A minibinder against the archaeal UPF0179 protein GWN17_04280

The target was GWN17_04280, a UPF0179 protein from Archaea, and the sequence used may represent one domain of it.

Target sequence: MTKKVTLVYNVFAKKGRKFIPISKSKACDECSMKNACIDNIKMGRLYKITDIRSKTHKCPITGEKVRVVEVTEPSLKLVTEINNEFVGSVKSFNPPNCDFDECSYKELCTNPPGIRKGNLLEITDISKKIDCKKRKRMFLIQAKRKS

Starting design, a minibinder of 63 residues: MVEIELANGEVEYEREATAEEAEEIIEELAEKYKKEGKKLAVALFSKSPDDPDAIVYLFELDN

The predicted pose of the binder on its target:
């Protein structure tokens, strides 16, 4: 478990909260707090707040209060094709090109949170088989990002 | 349910929305706050903020 320290807006700082930083202001590249804030996280990755510290700062870009928090990358949840894989297998994520919009698993299958095409995932749990209308052997799994 | 919450704690949007609808709402908020001279920091919740499975998508916009 790799803990990192970063800054999040105080109003969003809740222990156990999961978040994905999508974008940052270009002004953040010149921010004096860059090393304690955006340099410790990667855009597009899923993080979980594990601890909230007492120290706060004022974000010079927005003027809003930010809180020092500890984060980790939690287990990733997705739906993917499982044929000969098992718990401990490492597999590259390659989302299907699926046009069945009514699928209740479409997001987890085609755009799972915190996972991008080409990421190497270690399977940590294979939960259940999904009723896939495209007749693929799809399972709900948990994984750890290797790269 | 999708909730859009600003960095100052104000809630601007709370209803079911597609990803495309949420993007449009974020763009509208960016235009609104550009006129006020503030940079926008937005949290979009995938579910109710009280749901333990909720994921917060954090946006900072230059506009």
């Amino acid at each position: 478990m790799t803990k990192k320290v970063t800054l999040v807006y105080n109003v969003f700082a809740k222990k156990g909260r999961k978040f994905i930083p999508i974008s940052k202001s270009k002004a953040c590249d010149e921010c004096s707090m860059k090393n304690a804030c955006i340099d410790n996280i990667k855009m597009g990755r899923l993080y979980k707040i594990t601890d909230i510290r007492s120290k706060t700062h004022k974000c010079p870009i927005t003027g809003e209060k930010v809180r020092v928090v500890e984060v980790t990358e939690p287990s990733l949840k997705l739906v993917t094709e499982i044929n000969n894989e098992f718990v401990g297998s490492v597999k590259s994520f390659n989302p299907p090109n699926c046009d069945f919009d009514e699928c209740s698993y479409k997001e987890l299958c085609t755009n799972p949170p915190g996972i991008r095409k080409g990421n190497l995932l270690e399977i940590t749990d294979i939960s259940k088989k999904i009723d896939c209308k495209k007749r693929k052997r799809m399972f709900l799994i948990q994984a750890k990002r290797k790269s | 349910m999708v909730e859009i919450e600003l960095a100052n704690g104000e809630v601007e949007y709370e209803r079911e929305a597609t990803a495309e609808e949420a993007e449009e709402i974020i763009e509208e908020l960016a235009e609104k706050y550009k006129k006020e001279g503030k940079k926008l920091a937005v949290a979009l919740f995938s579910k109710s903020p009280d749901d333990p499975d909720a994921i917060v998508y954090l946006f900072e916009l230059d506009n």

The site centered on the target stretch from Arg17 to Ser25, a strand running into a loop, with Tyr9, Phe12, Leu46, Ile61 and Pro113 nearby. The binder's fourth strand paired with this stretch through backbone hydrogen bonds. Each round altered the parent, the best design so far, and was compared with it. All structures and binding outcomes here were predictions, with no affinity measurements behind them.

In the first round, I55D was predicted to bind worse. Binder Ile55, in the loop before the fourth strand, had rested against target Ile20, Leu46 and Pro113. The variant could not be placed reliably, but a carboxylate is costly to strip of water and probably suited this nonpolar patch poorly.

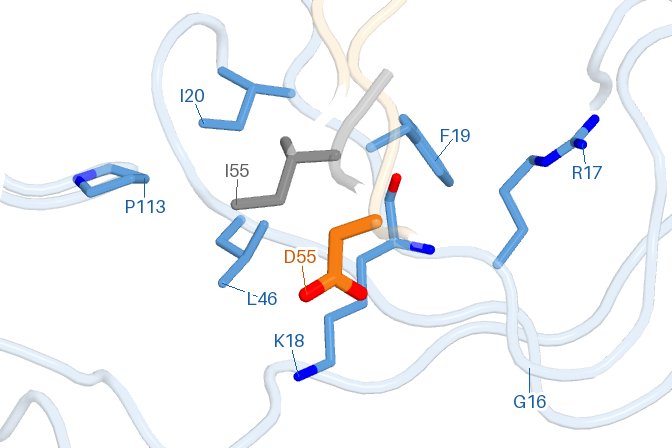
I55D overlaid on the parent's pose near target Ile20, Leu46 and Pro113, with the old side chain gray, the new one orange and target residues blue. Each close-up shows one of several predicted models, with close polar atoms joined by dashes; some don't hold up in repeat predictions, and the text doesn't count them.

Round two combined K39Y, Y57A and F59T, and predicted affinity fell. Binder Lys39 had touched target Ile61, while Tyr57 and Phe59 covered target Ile22, with Tyr57 also reaching Ile20. No dependable complex emerged. Removing both rings may have uncovered these aliphatic side chains, although K39Y could also have contributed.

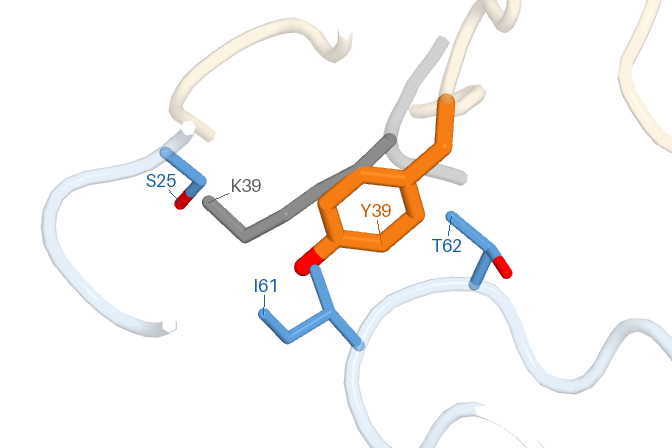
K39Y near target Ser25, Ile61 and Thr62.

With E5D, L6Y and L58I in round three, predicted affinity was about unchanged, and the parent stayed. Binder Asp5 gave up the contact with target Phe12, whereas Tyr6 reached target Tyr9, Val11 and Glu64. Ile58 lay against target Phe12 and Phe19 as leucine had, consistent with one aliphatic side chain standing in for another.

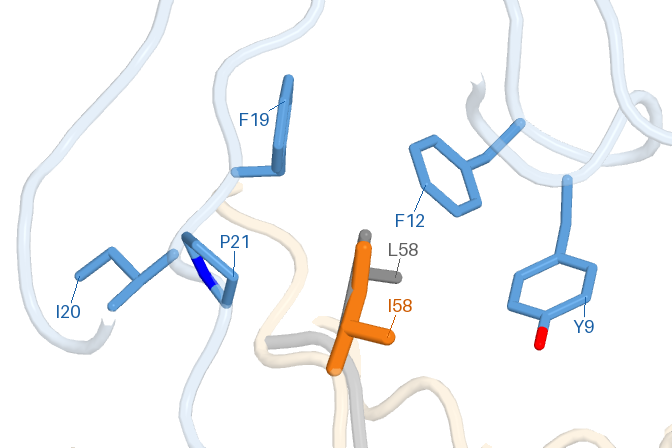
L58I with target Tyr9, Phe12 and Phe19.

The round four substitutions, A54T, Y57W and L58D, were computed to be unfavorable. The binding geometry was left uncertain. Replacing binder Leu58 with a charge where it had met target Phe12 and Phe19 was a plausible cause, though its effect could not be separated from the others.

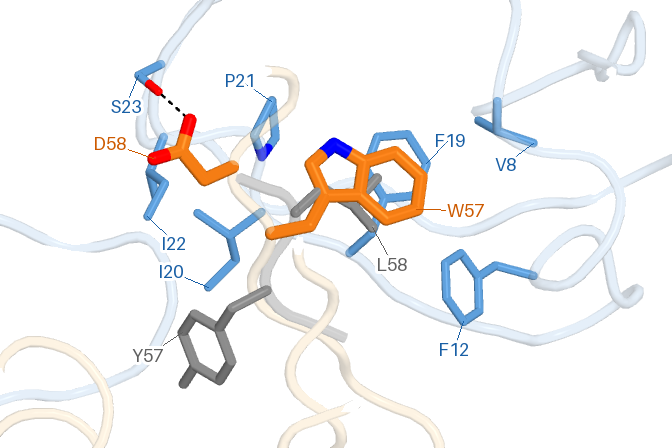
L58D and Y57W near target Phe12, Phe19, Ile20 and Ile22.

Round five, with A7S, A43V and F45H, lowered predicted affinity. In the parent, binder Ala7 met target Tyr9 and Glu64, Ala43 met target Phe12, and Phe45 lay along target Arg17. Added polarity or crowding may have disturbed these contacts, but the model was too uncertain to tell.

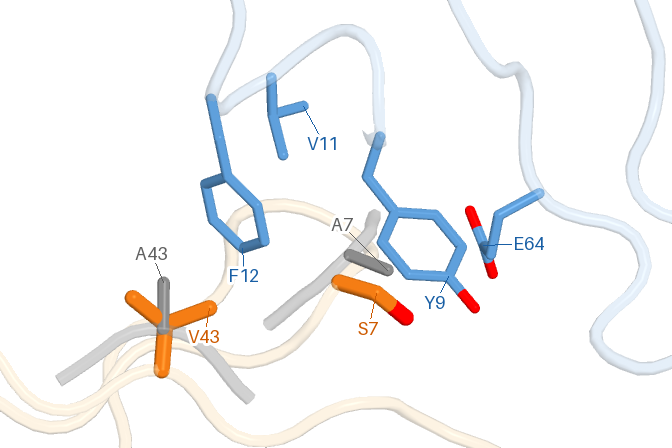
A7S and A43V near target Tyr9, Val11, Phe12 and Glu64.

In round six, K39P, V56M and E60F were predicted to bind better and were carried forward together. Binder Pro39 kept the contact with target Ile61. The longer Met56 retained target Arg17 and Phe19 and added Phe12. Binder Phe60 gave up glutamate's hydrogen bond to target Tyr9 but spread across Lys24, Ser25, Ile61 and Thr62. Broader nonpolar coverage probably helped, though no substitution could be credited alone.

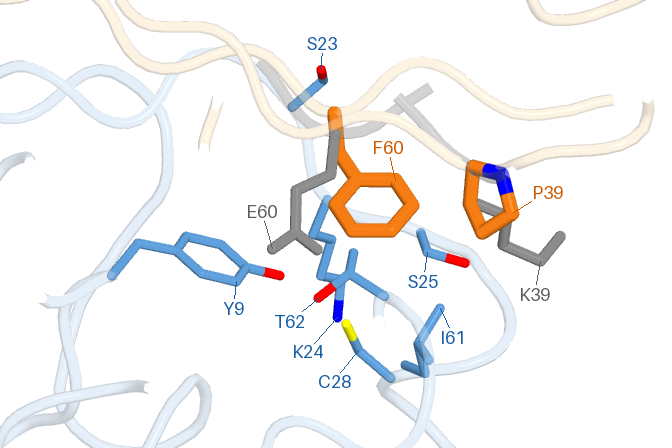
E60F and K39P with target Tyr9, Lys24, Ser25, Ile61 and Thr62.

Round seven introduced I55Y, F60N and D62Q, and predicted affinity was lower. Binder Tyr55 gained a hydrogen bond to target Glu107 but left Leu46. Binder Asn60 no longer reached target Ile61 or Thr62, and binder Gln62 lost the hydrogen bond to target Ser25. The backbone bond between binder Leu58 and target Ser23 also disappeared. The new polar contact apparently could not repay these losses.

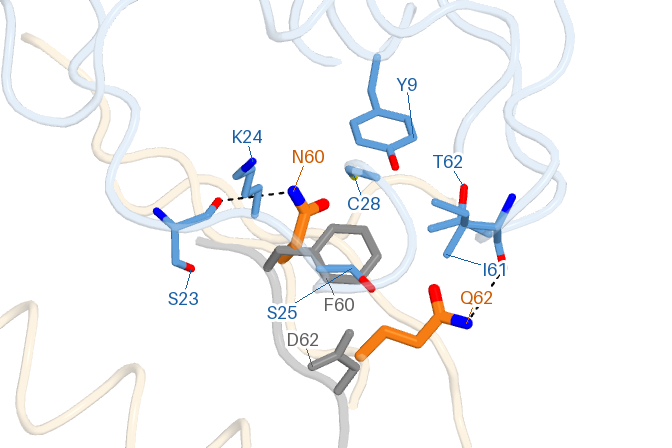
F60N and D62Q with target Lys24, Ser25, Ile61 and Thr62.

A41D, A43V and L58F, in round eight, were predicted to be severely damaging. All three positions had faced the target's aromatic cluster, binder Ala41 at Tyr9, Ala43 at Phe12, and Leu58 at Phe12 and Phe19. No trustworthy arrangement was found, leaving buried charge and excess bulk as possible explanations.

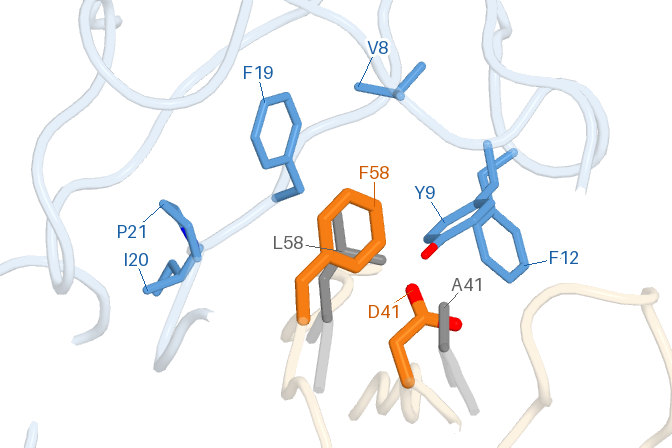
L58F and A41D near target Tyr9, Phe12 and Phe19.

Round nine brought P49E, I55L and M56Y, and predicted affinity fell sharply. Binder Pro49 had only grazed target Arg17, whereas Ile55 and Met56 were well engaged. A rigid tyrosine might not fit where flexible methionine lay among target Phe12, Arg17 and Phe19, but the complex was too poorly defined to show this.

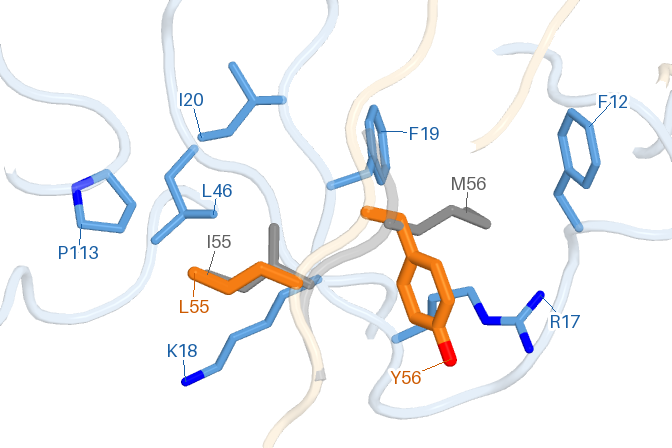
M56Y and I55L near target Phe12, Arg17, Phe19, Ile20 and Leu46.

Tested alone in round ten, L58F was predicted to be tolerated, with no clear gain, and was not kept. The ring stayed on target Phe12 and traded Phe19 for Tyr9. Its backbone bond to target Ser23 was lost, while binder Asp50 formed a salt bridge with target Lys14. This suggested that the damage in round eight had required A41D, A43V or both.

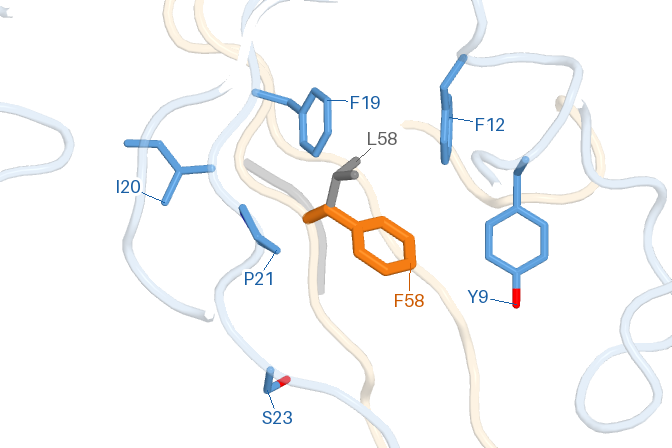
L58F with target Tyr9, Phe12 and Phe19.

In round eleven, E5Q, D53E and L58F raised predicted affinity, giving a new parent. Binder Phe58 again met target Tyr9 and Phe12, but Gln5 only brushed target Phe12, and Glu53 had no lasting contact. Binder Phe60 exchanged target Ile61 and Thr62 for Cys28, and binder Asp62 bonded to the backbone of target Lys26. Since L58F alone was neutral, the gain seemed to need at least one companion substitution, for reasons the contacts left unclear.

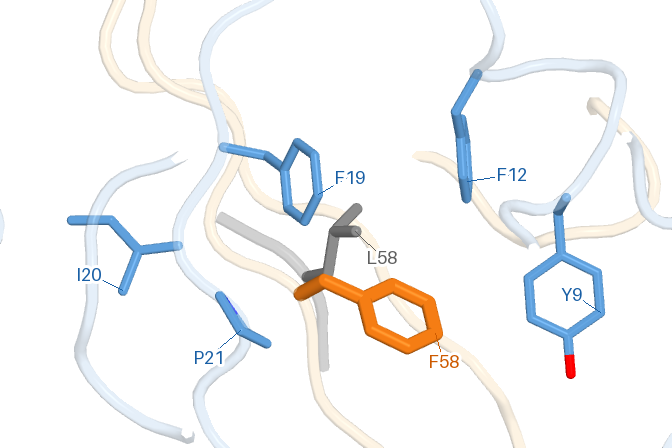
L58F with target Tyr9, Phe12, Phe19 and Ile20.

L61F, in round twelve, was predicted to be advantageous and was retained. Neither leucine nor phenylalanine at this binder position touched the target steadily. However, binder Phe58 regained its backbone bond to target Ser23, and Phe60 returned from target Cys28 to Ile61 and Thr62. The effect was presumably indirect, perhaps through better seating of the fourth strand.

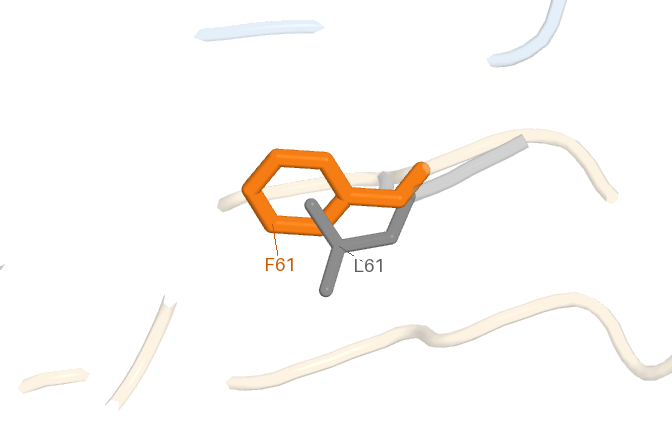
L61F, with no target residue close enough to be drawn.

Round thirteen combined L6K, P39L and I55V, and the variant was predicted to bind far worse. Binder Lys6 remained peripheral, and Leu39 only skimmed target Ile61. The shorter Val55 kept target Ile20 but lost Leu46 and Pro113, suggesting an underfilled patch. The salt bridge to target Lys14 gave way to one between binder Asp51 and target Lys18.

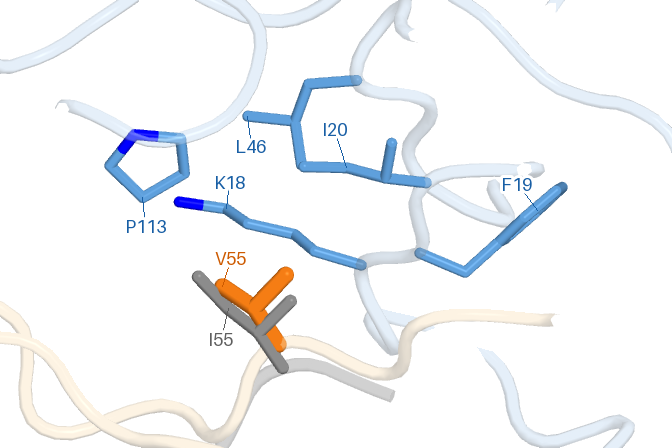
I55V with target Ile20, Leu46 and Pro113.

A43G, in round fourteen, left predicted affinity essentially level and was not adopted. Without the methyl group, the position hardly reached target Phe12, and binder Gln5 also lost touch with that ring. These contacts evidently contributed little.

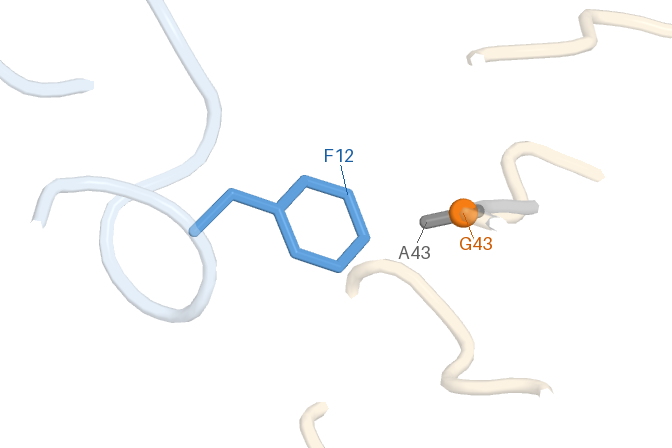
A43G beside target Phe12.

With A54I, M56E and D62S in round fifteen, predicted affinity was much lower. The binder shifted, so that its Ile54 took over target Ile20, Leu46 and Pro113 while its Ile55 moved to target Arg17. Binder Glu56 lost methionine's aromatic neighbors and the backbone bonds to target Lys18 and Ile20, and binder Ser62 let go of target Ser25 and Lys26. The pattern suggested that the strand had slipped out of register.

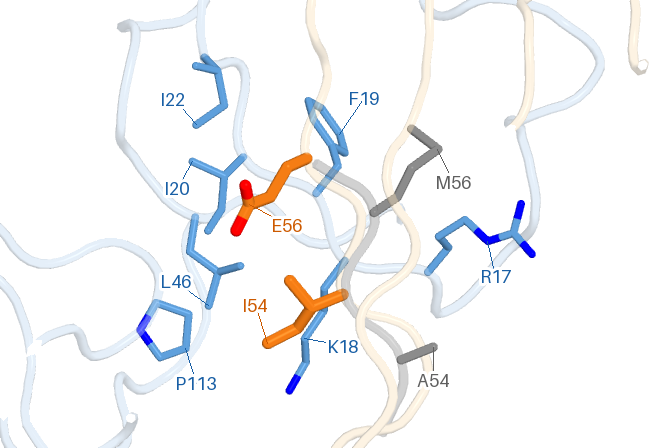
M56E and A54I with target Arg17, Phe19, Ile20, Ile22, Leu46 and Pro113.

In round sixteen, Q5D, A41D and M56I were computed to be strongly unfavorable. Binder Asp5 left target Phe12, and Asp41 left target Tyr9. Binder Ile56 preserved the backbone pairing but no longer reached target Phe19. Contacts from binder Ala7, Phe45 and Asp50 were also lost. New charges beside the aromatic cluster may have loosened this side of the interface.

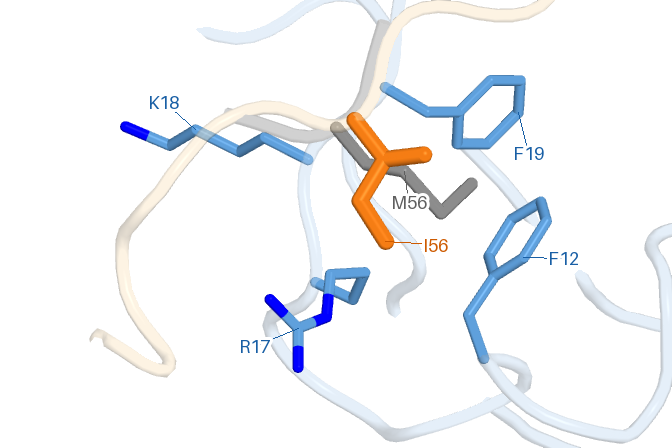
M56I with target Phe12, Arg17 and Phe19.

Round seventeen, with A43E, I55V and F60W, brought a steep fall in predicted affinity. The substitutions put a charge where binder Ala43 had faced target Phe12, shortened Ile55, and enlarged the ring that had lain against target Lys24, Ile61 and Thr62. Any could have contributed, and no credible placement was obtained to distinguish them.

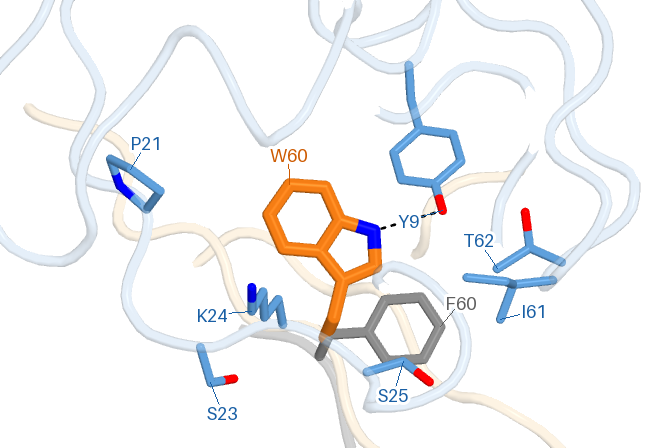
F60W near target Lys24, Ser25, Ile61 and Thr62.

In round eighteen, I55N was predicted to bind much worse. Binder Asn55 abandoned target Ile20, Leu46 and Pro113 and only grazed Lys18. The binder moved, losing the salt bridge to target Lys14 and the backbone bond from its Phe58 to target Ser23. Because asparagine is neutral, this result and I55D together pointed to lost hydrophobic contact rather than charge alone.

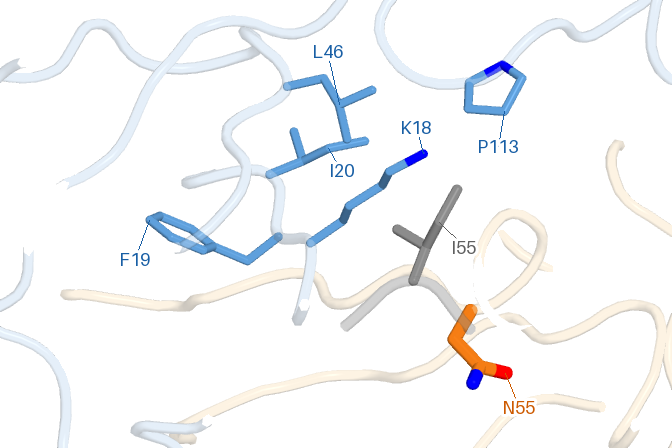
I55N with target Lys18, Ile20, Leu46 and Pro113.

The best design was that of round twelve, carrying E5Q, K39P, D53E, V56M, L58F, E60F and L61F. It was predicted to bind far better than the start, with a confidently modelled interface.

Final design: MVEIQLANGEVEYEREATAEEAEEIIEELAEKYKKEGKPLAVALFSKSPDDPEAIMYFFFFDN

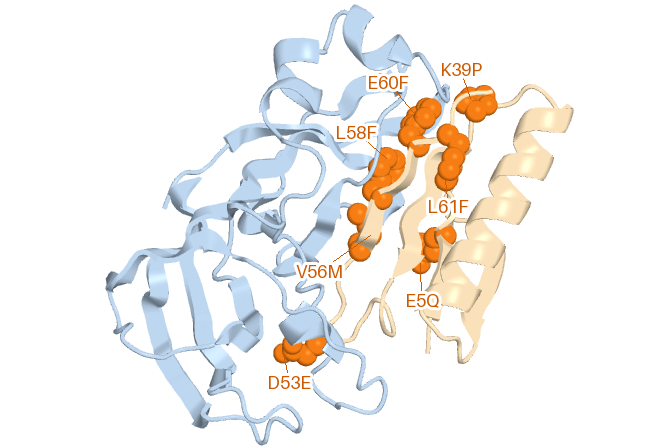
The whole final complex, with the target pale blue, the binder pale orange and side chains that differ from the start as orange spheres.

The predictions favored a binder strand paired with the backbone of target Lys18, Ile20, Ile22 and Ser23 and lined with hydrophobic side chains. The clearest preference was for isoleucine at binder position 55, against target Ile20, Leu46 and Pro113. Methionine at 56 and leucine, isoleucine or phenylalanine at 58 suited the target's aromatic cluster. The best design also kept rings at 57 and 59 over target Ile22, and phenylalanine at 60 against target Ile61 and Thr62, while phenylalanine at 61 appeared to help indirectly. At the margins, binder Asp50 and Asp62 supplied polar contacts to target Lys14 and Ser25.

The predictions disfavored polar replacements at binder position 55. Acidic residues at 41, 43, 56 or 58, and anything larger than alanine at 41 or 43, also accompanied lower predicted affinity, although those substitutions were seen only in combination.